Substitutions in a minibinder against a DUF4760 domain-containing protein

The surface that the binder covers on this Acinetobacter baumannii DUF4760 domain-containing protein is formed by two helical stretches and the loop between them. It combines aromatic and aliphatic side chains with several charged ones. The binder is a helical protein of 94 residues. All structures and effects on binding described here are computed predictions, and none has been measured.

Target sequence: GMNFTKLACEELADNPEENDVIMTILNHYEFIASGIFEKALDEEIYKRMKKGILVRDWKTLEPYVMELRRKENRKAIYAETQRLAEKWENDKGPSSKFWRR

Starting binder sequence: ESLEELERELERGDLSNGELQKFILKALKKVKDKEAKRELHLMVLRVLEGPKAIDEIKEEFKKEKNKVIRYVARLVLKAFKIVEERNKRMRFSQ

Structure prediction before any mutation:
């Protein structure tokens, strides 16, 4: 598979279509995460449907985000997505087991 | 801030994408009824999964009997459409 750290570092401008897909995914997660933490969106509805996928996608894309933060000198890029993914990863066992029956 | 005031903000057309996202969240927070809130949350998820469907979802919500849901859906979908159209004009969106 694609090395996301490399993609963010050296090929960002040279791979506009792949970067667009990645940024679209991350932007959607950032909107949802922001809405959950602001209490505009229901966390339990989204969590039940997307917990595994969000945590997995964050881990896959984290190198991309960390390099983007470094290049832009901005620690806040996709910070709400990170916060939500880390929250849900800490809940992973009990919530996942109880709701998968 | 009232939903009518939010609509006027949107119609001015000077909101950035970040401001449009905050606009959407403000509009959604105006809804207190649990069932209405749930329906609008599910609408948002549909838009995020497939923004090409925004126009179809807009037509579905015109038929919504609950006036509050219909009004908020219209504002939220309009804001999403503006973001989607801007993203299509930039290299980073489809």
């Amino acid at each position: 598979g694609m090395n996301f750290t490399k993609l963010a570092c050296e090929e960002l401008a040279d791979n506009p279509e792949e970067n667009d897909v990645i940024m679209t995914i991350l932007n959607h997660y950032e909107f949802i995460a922001s809405g959950i933490f602001e209490k505009a969106l229901d966390e339990e509805i989204y969590k039940r449907m997307k917990k595994g996928i969000l945590v997995r996608d964050w881990k896959t894309l984290e190198p991309y985000v960390m390099e983007l933060r470094r290049k832009e000198n901005r620690k806040a890029i996709y910070a709400e997505t990170q916060r939500l993914a880390e929250k849900w990863e800490n809940d992973k066992g009990p919530s996942s087991k109880f709701w998968r029956r | 801030e009232s939903l009518e005031e939010l609509e006027r903000e949107l119609e001015r057309g000077d909101l950035s994408n970040g401001e449009l996202q905050k606009f959407i969240l403000k509009a959604l927070k105006k809804v207190k009824d649990k069932e209405a809130k749930r329906e609008l949350h599910l609408m948002v998820l549909r838009v995020l999964e497939g923004p090409k469907a925004i126009d179809e979802i807009k037509e579905e919500f015109k038929k919504e009997k609950n006036k509050v849901i219909r009004y908020v859906a219209r504002l939220v979908l309009k804001a999403f459409k503006i973001v989607e159209e801007r993203n299509k004009r930039m290299r980073f969106s489809q």

In the starting model, binder Gln21, Ile24 and Leu25 of helix 2 gather around target Phe31, along with Phe80 of helix 5. Binder helix 3 runs along the rest of the site, presenting Arg38, His41, Leu45, Leu48 and Glu49. Each trial alters the running best, initially this starting design, and is compared with it. Substitutions are always in the binder, and target residues are identified as such.

Trial 1. With His41Phe and Leu48Asp, the predicted binding outlook is strongly negative. Before the change, His41 lies against target Leu41, Asp42 and Ile45 and hydrogen bonds to the backbone of target Asp42. Leu48 rests on target His28, Phe31 and Ile32. The variant cannot be placed on the target with confidence, so its contacts are unknown. Phenylalanine has no polar side-chain atom for hydrogen bonding, and aspartate would bring a charge to a largely nonpolar patch. Either could be responsible, and neither is kept.

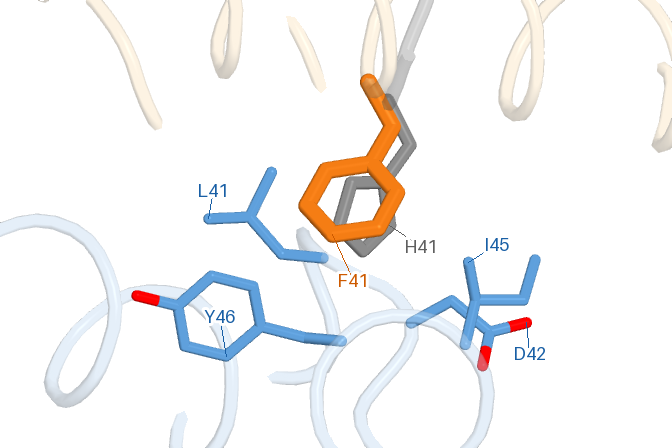
His41Phe with target Leu41, Asp42, Ile45 and Tyr46; close-ups show the old side chain in gray, the new one in orange and target residues in blue. The close-ups each come from a single predicted structure, whose polar contacts are dashed; the description keeps to bonds found in a majority of the models.

Trial 2. In the His41Lys variant, the modelled association with the target is far weaker than in the running best. Again there is no reliable bound arrangement, and this time position 41 alone accounts for it. Lysine might seem a good partner for target Asp42, but the histidine hydrogen bonds to that residue's backbone and also touches two of the target's aliphatic side chains. A long, charged side chain probably fits this partly nonpolar spot poorly. His41 stays.

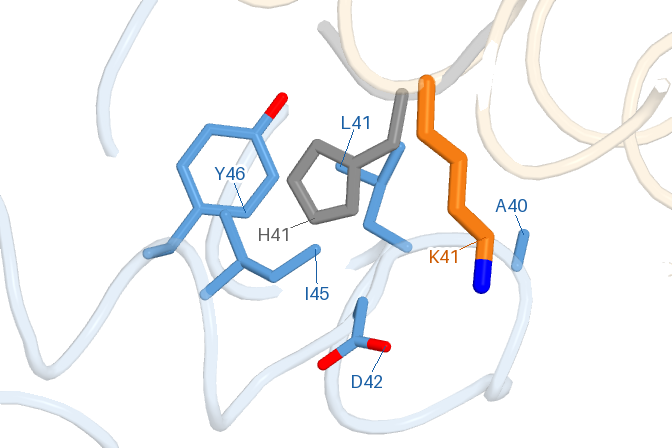
His41Lys with target Ala40, Leu41, Asp42, Ile45 and Tyr46.

Trial 3. The binder with Lys37Phe and Arg91Glu is predicted to be a much weaker candidate than the running best. Both original residues are peripheral: Lys37 only grazes target Lys39 and Ala40, and Arg91, in helix 5, only grazes target Asp20. The variant yields no dependable model of the complex. The pair removes two positive charges and adds a negative one, which could matter near acidic target residues, but such slight contacts do not explain so large a loss. Both substitutions are discarded.

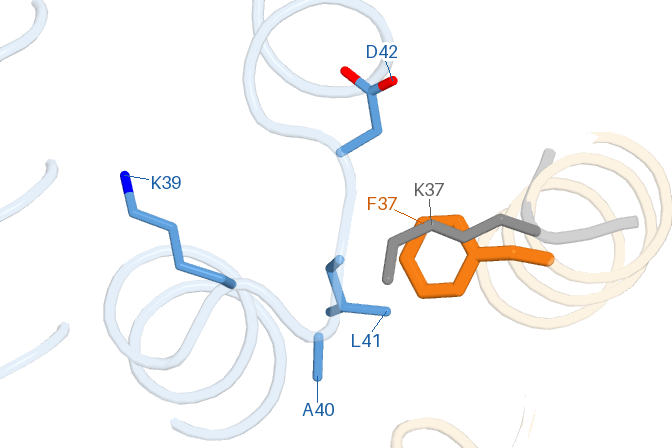
Lys37Phe with target Lys39, Ala40, Leu41 and Asp42.

Trial 4. When Leu45Phe is introduced, predicted affinity for the target rises sharply. Leucine at this helix 3 position reaches target Tyr46 and Met49. Phenylalanine keeps both and extends to target Ile32, Leu41 and Ile45, so that it touches both helical stretches and the connecting loop. Nearby, binder Val44 gains contact with target Leu41, while binder His41 loses contact with target Ile45. The larger, flat ring appears to fill a hydrophobic hollow that leucine occupies only in part. This variant becomes the running best.

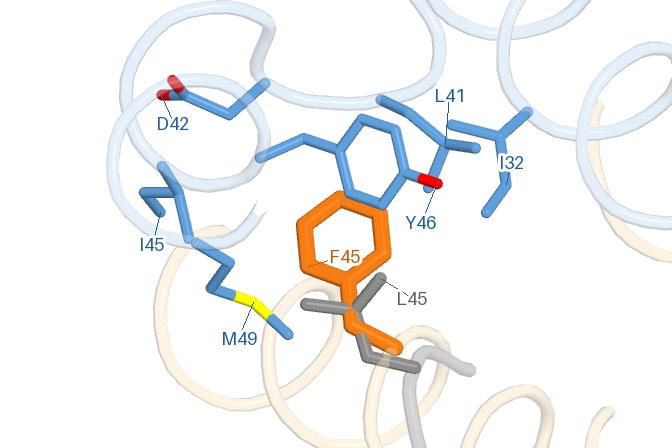
Leu45Phe with target Ile32, Leu41, Ile45, Tyr46 and Met49.

Trial 5. Lys22Arg and His41Ser, when placed in the running best, shift predicted binding favorably. Position 22 has no persistent target contact as either lysine or arginine. Ser41 retains the histidine's contact with target Asp42 and the hydrogen bond to its backbone, but gives up a backbone bond to target Ala40 and contact with target Leu41. The neighbors also adjust. Binder Lys37 gains a hydrogen bond to the backbone of target Lys39, Leu28 meets target Ala40, and Leu25 trades target Leu41 for target Ser34, while Lys29 loses its bond to the backbone of target Glu38. A small, neutral hydroxyl side chain may let the target loop settle more comfortably, although the two substitutions are not tested apart. Both are carried forward in the new running best.

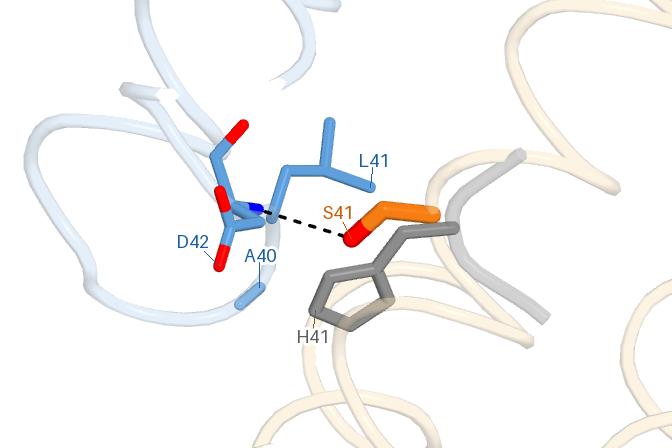
His41Ser with target Ala40, Leu41 and Asp42.

Trial 6. Asn87Glu is probably a neutral change for predicted binding. The position is in helix 5, and neither the amide nor the carboxylate engages the target consistently. An added negative charge with no partner across the interface plausibly has little to gain or lose. The running best keeps Asn87.

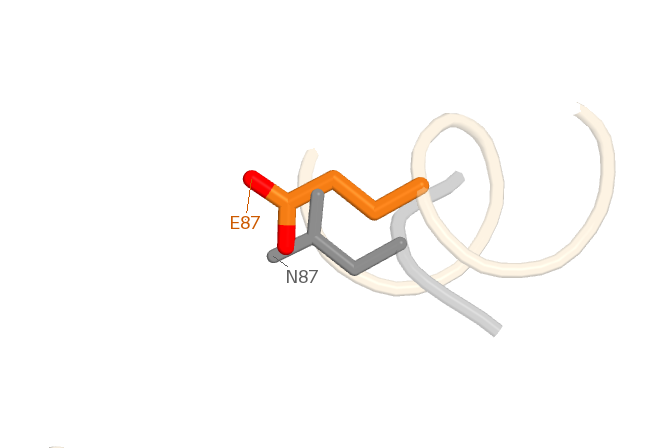
Asn87Glu, with no target residue near enough to be drawn.

Trial 7. For Gln21Glu with Val72Ala, the predicted binding outlook is neutral. Glutamate has nearly the same shape as glutamine and lies against target Phe31 as glutamine does, which suggests that this contact does not depend on the amide. Position 72, in helix 5, makes no lasting contact with the target before or after it is shortened. Neither substitution is adopted.

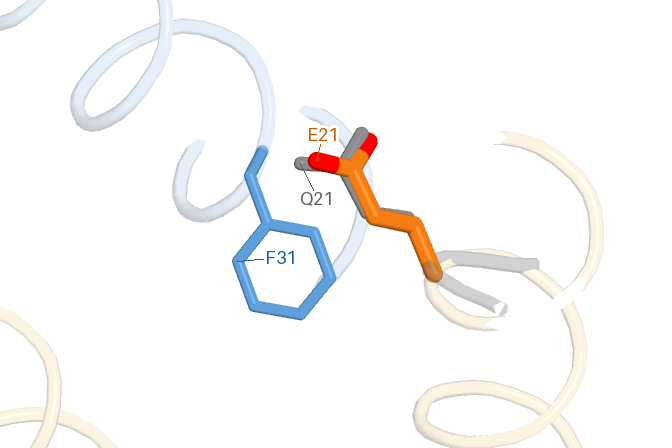
Gln21Glu with target Phe31.

Trial 8. In the variant with Gln21Asn and Leu28Ile, modelled binding is about as strong as in the running best. The shorter Asn21 still reaches target Phe31. Leu28 sits against target Ala40 and Leu41, whereas isoleucine, which branches closer to the backbone, only brushes them. Meanwhile, binder Leu25 regains target Leu41, and Lys29 regains its hydrogen bond to the backbone of target Glu38. These adjustments within helix 2 may offset the looser fit at position 28. The running best is unchanged.

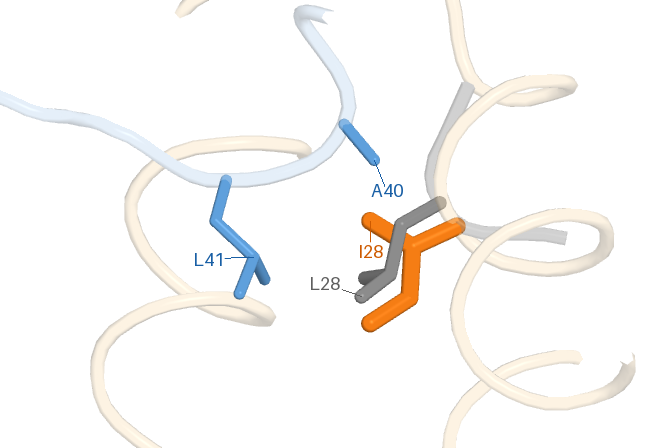
Leu28Ile with target Ala40 and Leu41.

Trial 9. The binder with Leu42Phe and Glu49Leu is a weaker candidate than the running best, according to the prediction. Phe42 keeps the leucine's contact with target Ile45 and adds target Met49. Leu49 touches target Ile32 but cannot form the salt bridge that Glu49 makes with target Lys50. Binder Leu25 also loses target Ser34, and Arg38 loses target Ile45. The missing charge pair is one plausible cause and displacement by the bulkier ring is another, and the trial cannot separate them. The added hydrophobic contacts bring no net benefit, and the pair is dropped.

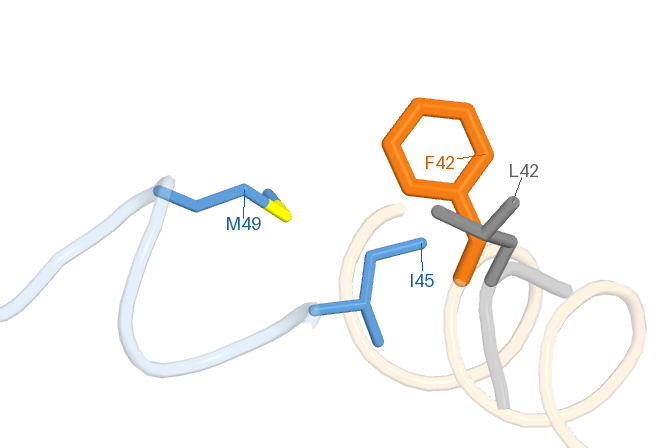
Leu42Phe with target Ile45 and Met49.

Trial 10. When Gln21Glu is introduced alone, predicted affinity holds. The contact with target Phe31 persists, as in trial 7. Elsewhere, binder Arg38 comes close to target Arg48, a pairing of like charges that carries no evident net cost in this variant. Position 21 seems to accept a negative charge without profiting from it, and glutamine is retained.

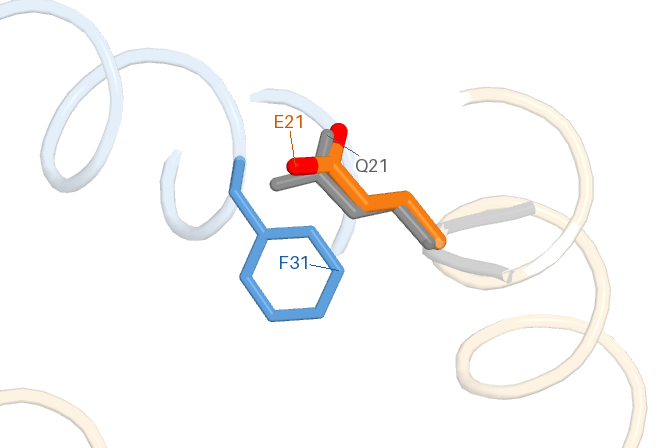
Gln21Glu with target Phe31.

Trial 11. Gln21Thr and Phe45Tyr, placed together in the running best, leave predicted binding about where it was. Threonine maintains the contact with target Phe31. In the running best, Phe45 touches target Ile32, Leu41, Tyr46 and Met49. Tyrosine preserves all of these, adds target Ile45 and hydrogen bonds to the backbone of target Asp42. The aromatic ring common to both residues probably supplies most of the benefit at this position, and the new bond may merely repay the cost of taking a hydroxyl out of water. Neither substitution is carried forward.

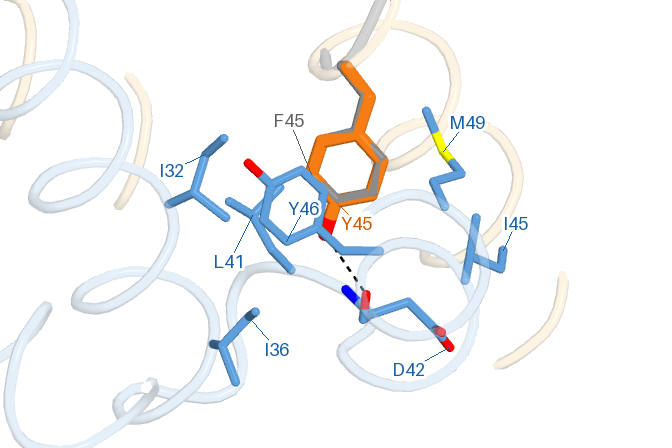
Phe45Tyr with target Ile32, Leu41, Asp42, Ile45, Tyr46 and Met49.

Trial 12. Glu19Gln is expected to be a neutral change for binding. Although position 19 belongs to helix 2, which forms part of the interface, neither side chain stays in touch with the target. That probably explains why removing the charge makes so little difference. Glu19 remains.

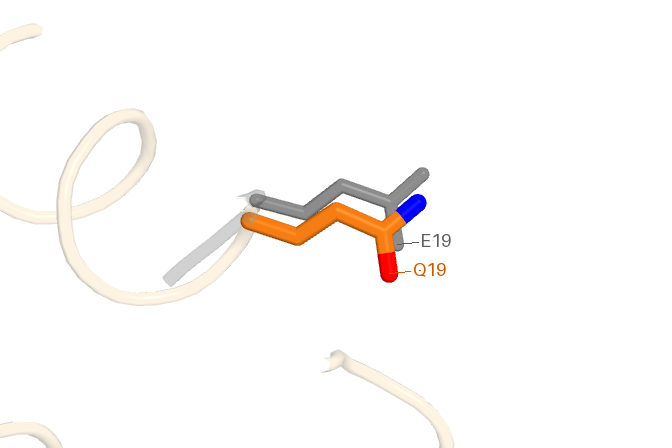
Glu19Gln, with no target residue close enough to be shown.

Trial 13. With Gln21Glu and Arg38Lys, the computed binding outlook is essentially unchanged. Glu21 again rests on target Phe31. Arg38 lies along target Asp42 and Ile45 and forms a salt bridge with the aspartate. Lysine stays in contact with both but loses the bridge. Since Gln21Glu is neutral by itself, this salt bridge appears dispensable, at least while a long, basic side chain occupies the position. The running best stands.

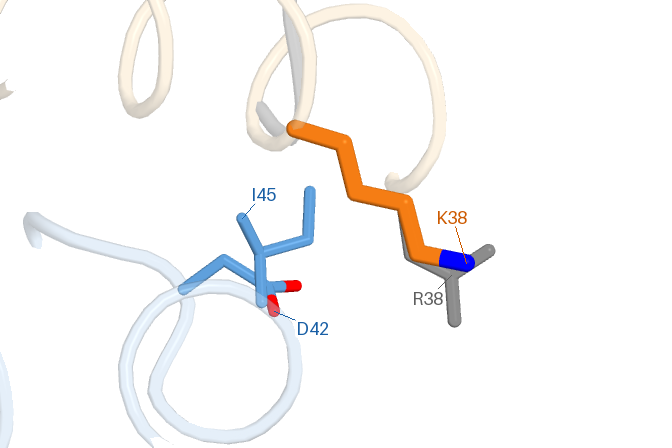
Arg38Lys with target Asp42 and Ile45.

Trial 14. In the Ser41Asp variant, binding is predicted to be far weaker than in the running best. Aspartate keeps the hydrogen bond to the backbone of target Asp42 and adds contacts with target Leu41, Ile45 and Tyr46, including a hydrogen bond from its own backbone to the tyrosine. However, its carboxylate now sits close to that of target Asp42. Binder Arg38 loses its contact and salt bridge with that residue and approaches target Arg48, and binder Leu28 loses target Leu41. New hydrogen bonds from binder Lys29 and Lys37 to the target backbone do not compensate. Charge repulsion in partly nonpolar surroundings is the likely cause. Together with the lysine of trial 2, this suggests that position 41 tolerates a charge of either sign poorly. Ser41 is retained.

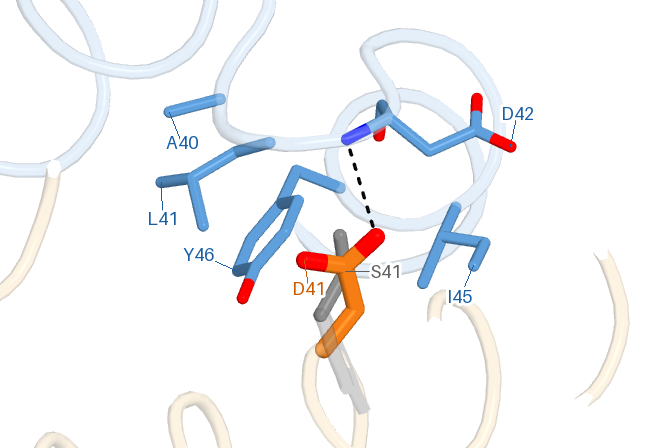
Ser41Asp with target Ala40, Leu41, Asp42, Ile45 and Tyr46.

Trial 15. The binder with Val44Ala is predicted to be comparable to the running best. Valine rests against target Leu41, which alanine scarcely reaches. Binder Leu28 and Phe45 also cover that target residue, so the valine's contribution may be largely redundant. The substitution is not adopted.

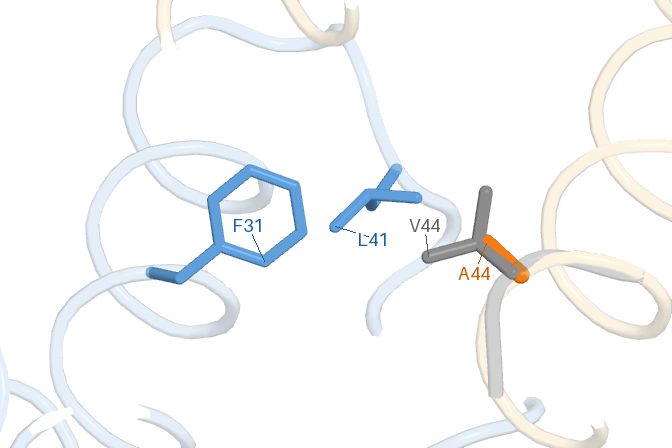
Val44Ala with target Phe31 and Leu41.

Trial 16. When Gln21Asn is introduced alone, predicted affinity stays about level. Asparagine, one methylene shorter than glutamine, still touches target Phe31. Glutamate, asparagine and threonine all preserve this contact, so it seems to demand little in length or charge. Gln21 is kept.

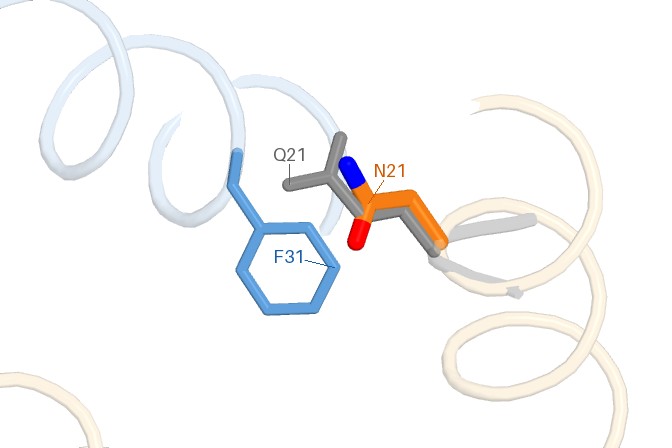
Gln21Asn with target Phe31.

The best design overall is that of trial 5, which differs from the start by Lys22Arg, His41Ser and Leu45Phe. It is predicted to bind far better than the starting design, and its interface is modelled with confidence.

Final binder sequence: ESLEELERELERGDLSNGELQRFILKALKKVKDKEAKRELSLMVFRVLEGPKAIDEIKEEFKKEKNKVIRYVARLVLKAFKIVEERNKRMRFSQ

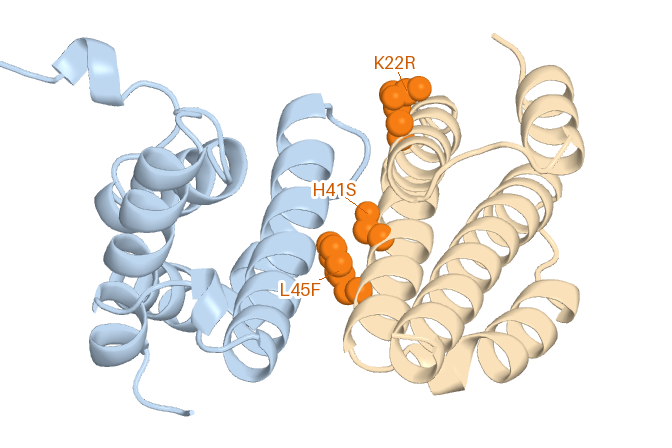
The whole final complex, with the target in pale blue, the binder in pale orange and the side chains that differ from the start as orange spheres.

For this target, the predictions most clearly favor an aromatic side chain at binder position 45, set among target Ile32, Leu41, Tyr46 and Met49. Phenylalanine gives the large predicted gain, and tyrosine appears to serve about as well. At position 41 they favor a neutral, polar side chain that hydrogen bonds to the backbone of target Asp42. Serine occupies it in the best design, and both lysine and aspartate are strongly disfavored.

Around these positions, binder Ile24, Leu25, Leu48 and Phe80 provide nonpolar cover for target Phe31, and Glu49 pairs with target Lys50, although none of them is tested singly. The predictions advise against combining Phe41 with Asp48, Phe37 with Glu91, or Phe42 with Leu49, without showing which member of each pair is at fault. The conservative changes tried at positions 21, 28, 38 and 44, and those away from the interface at 19, 72 and 87, are tolerated but offer no predicted gain.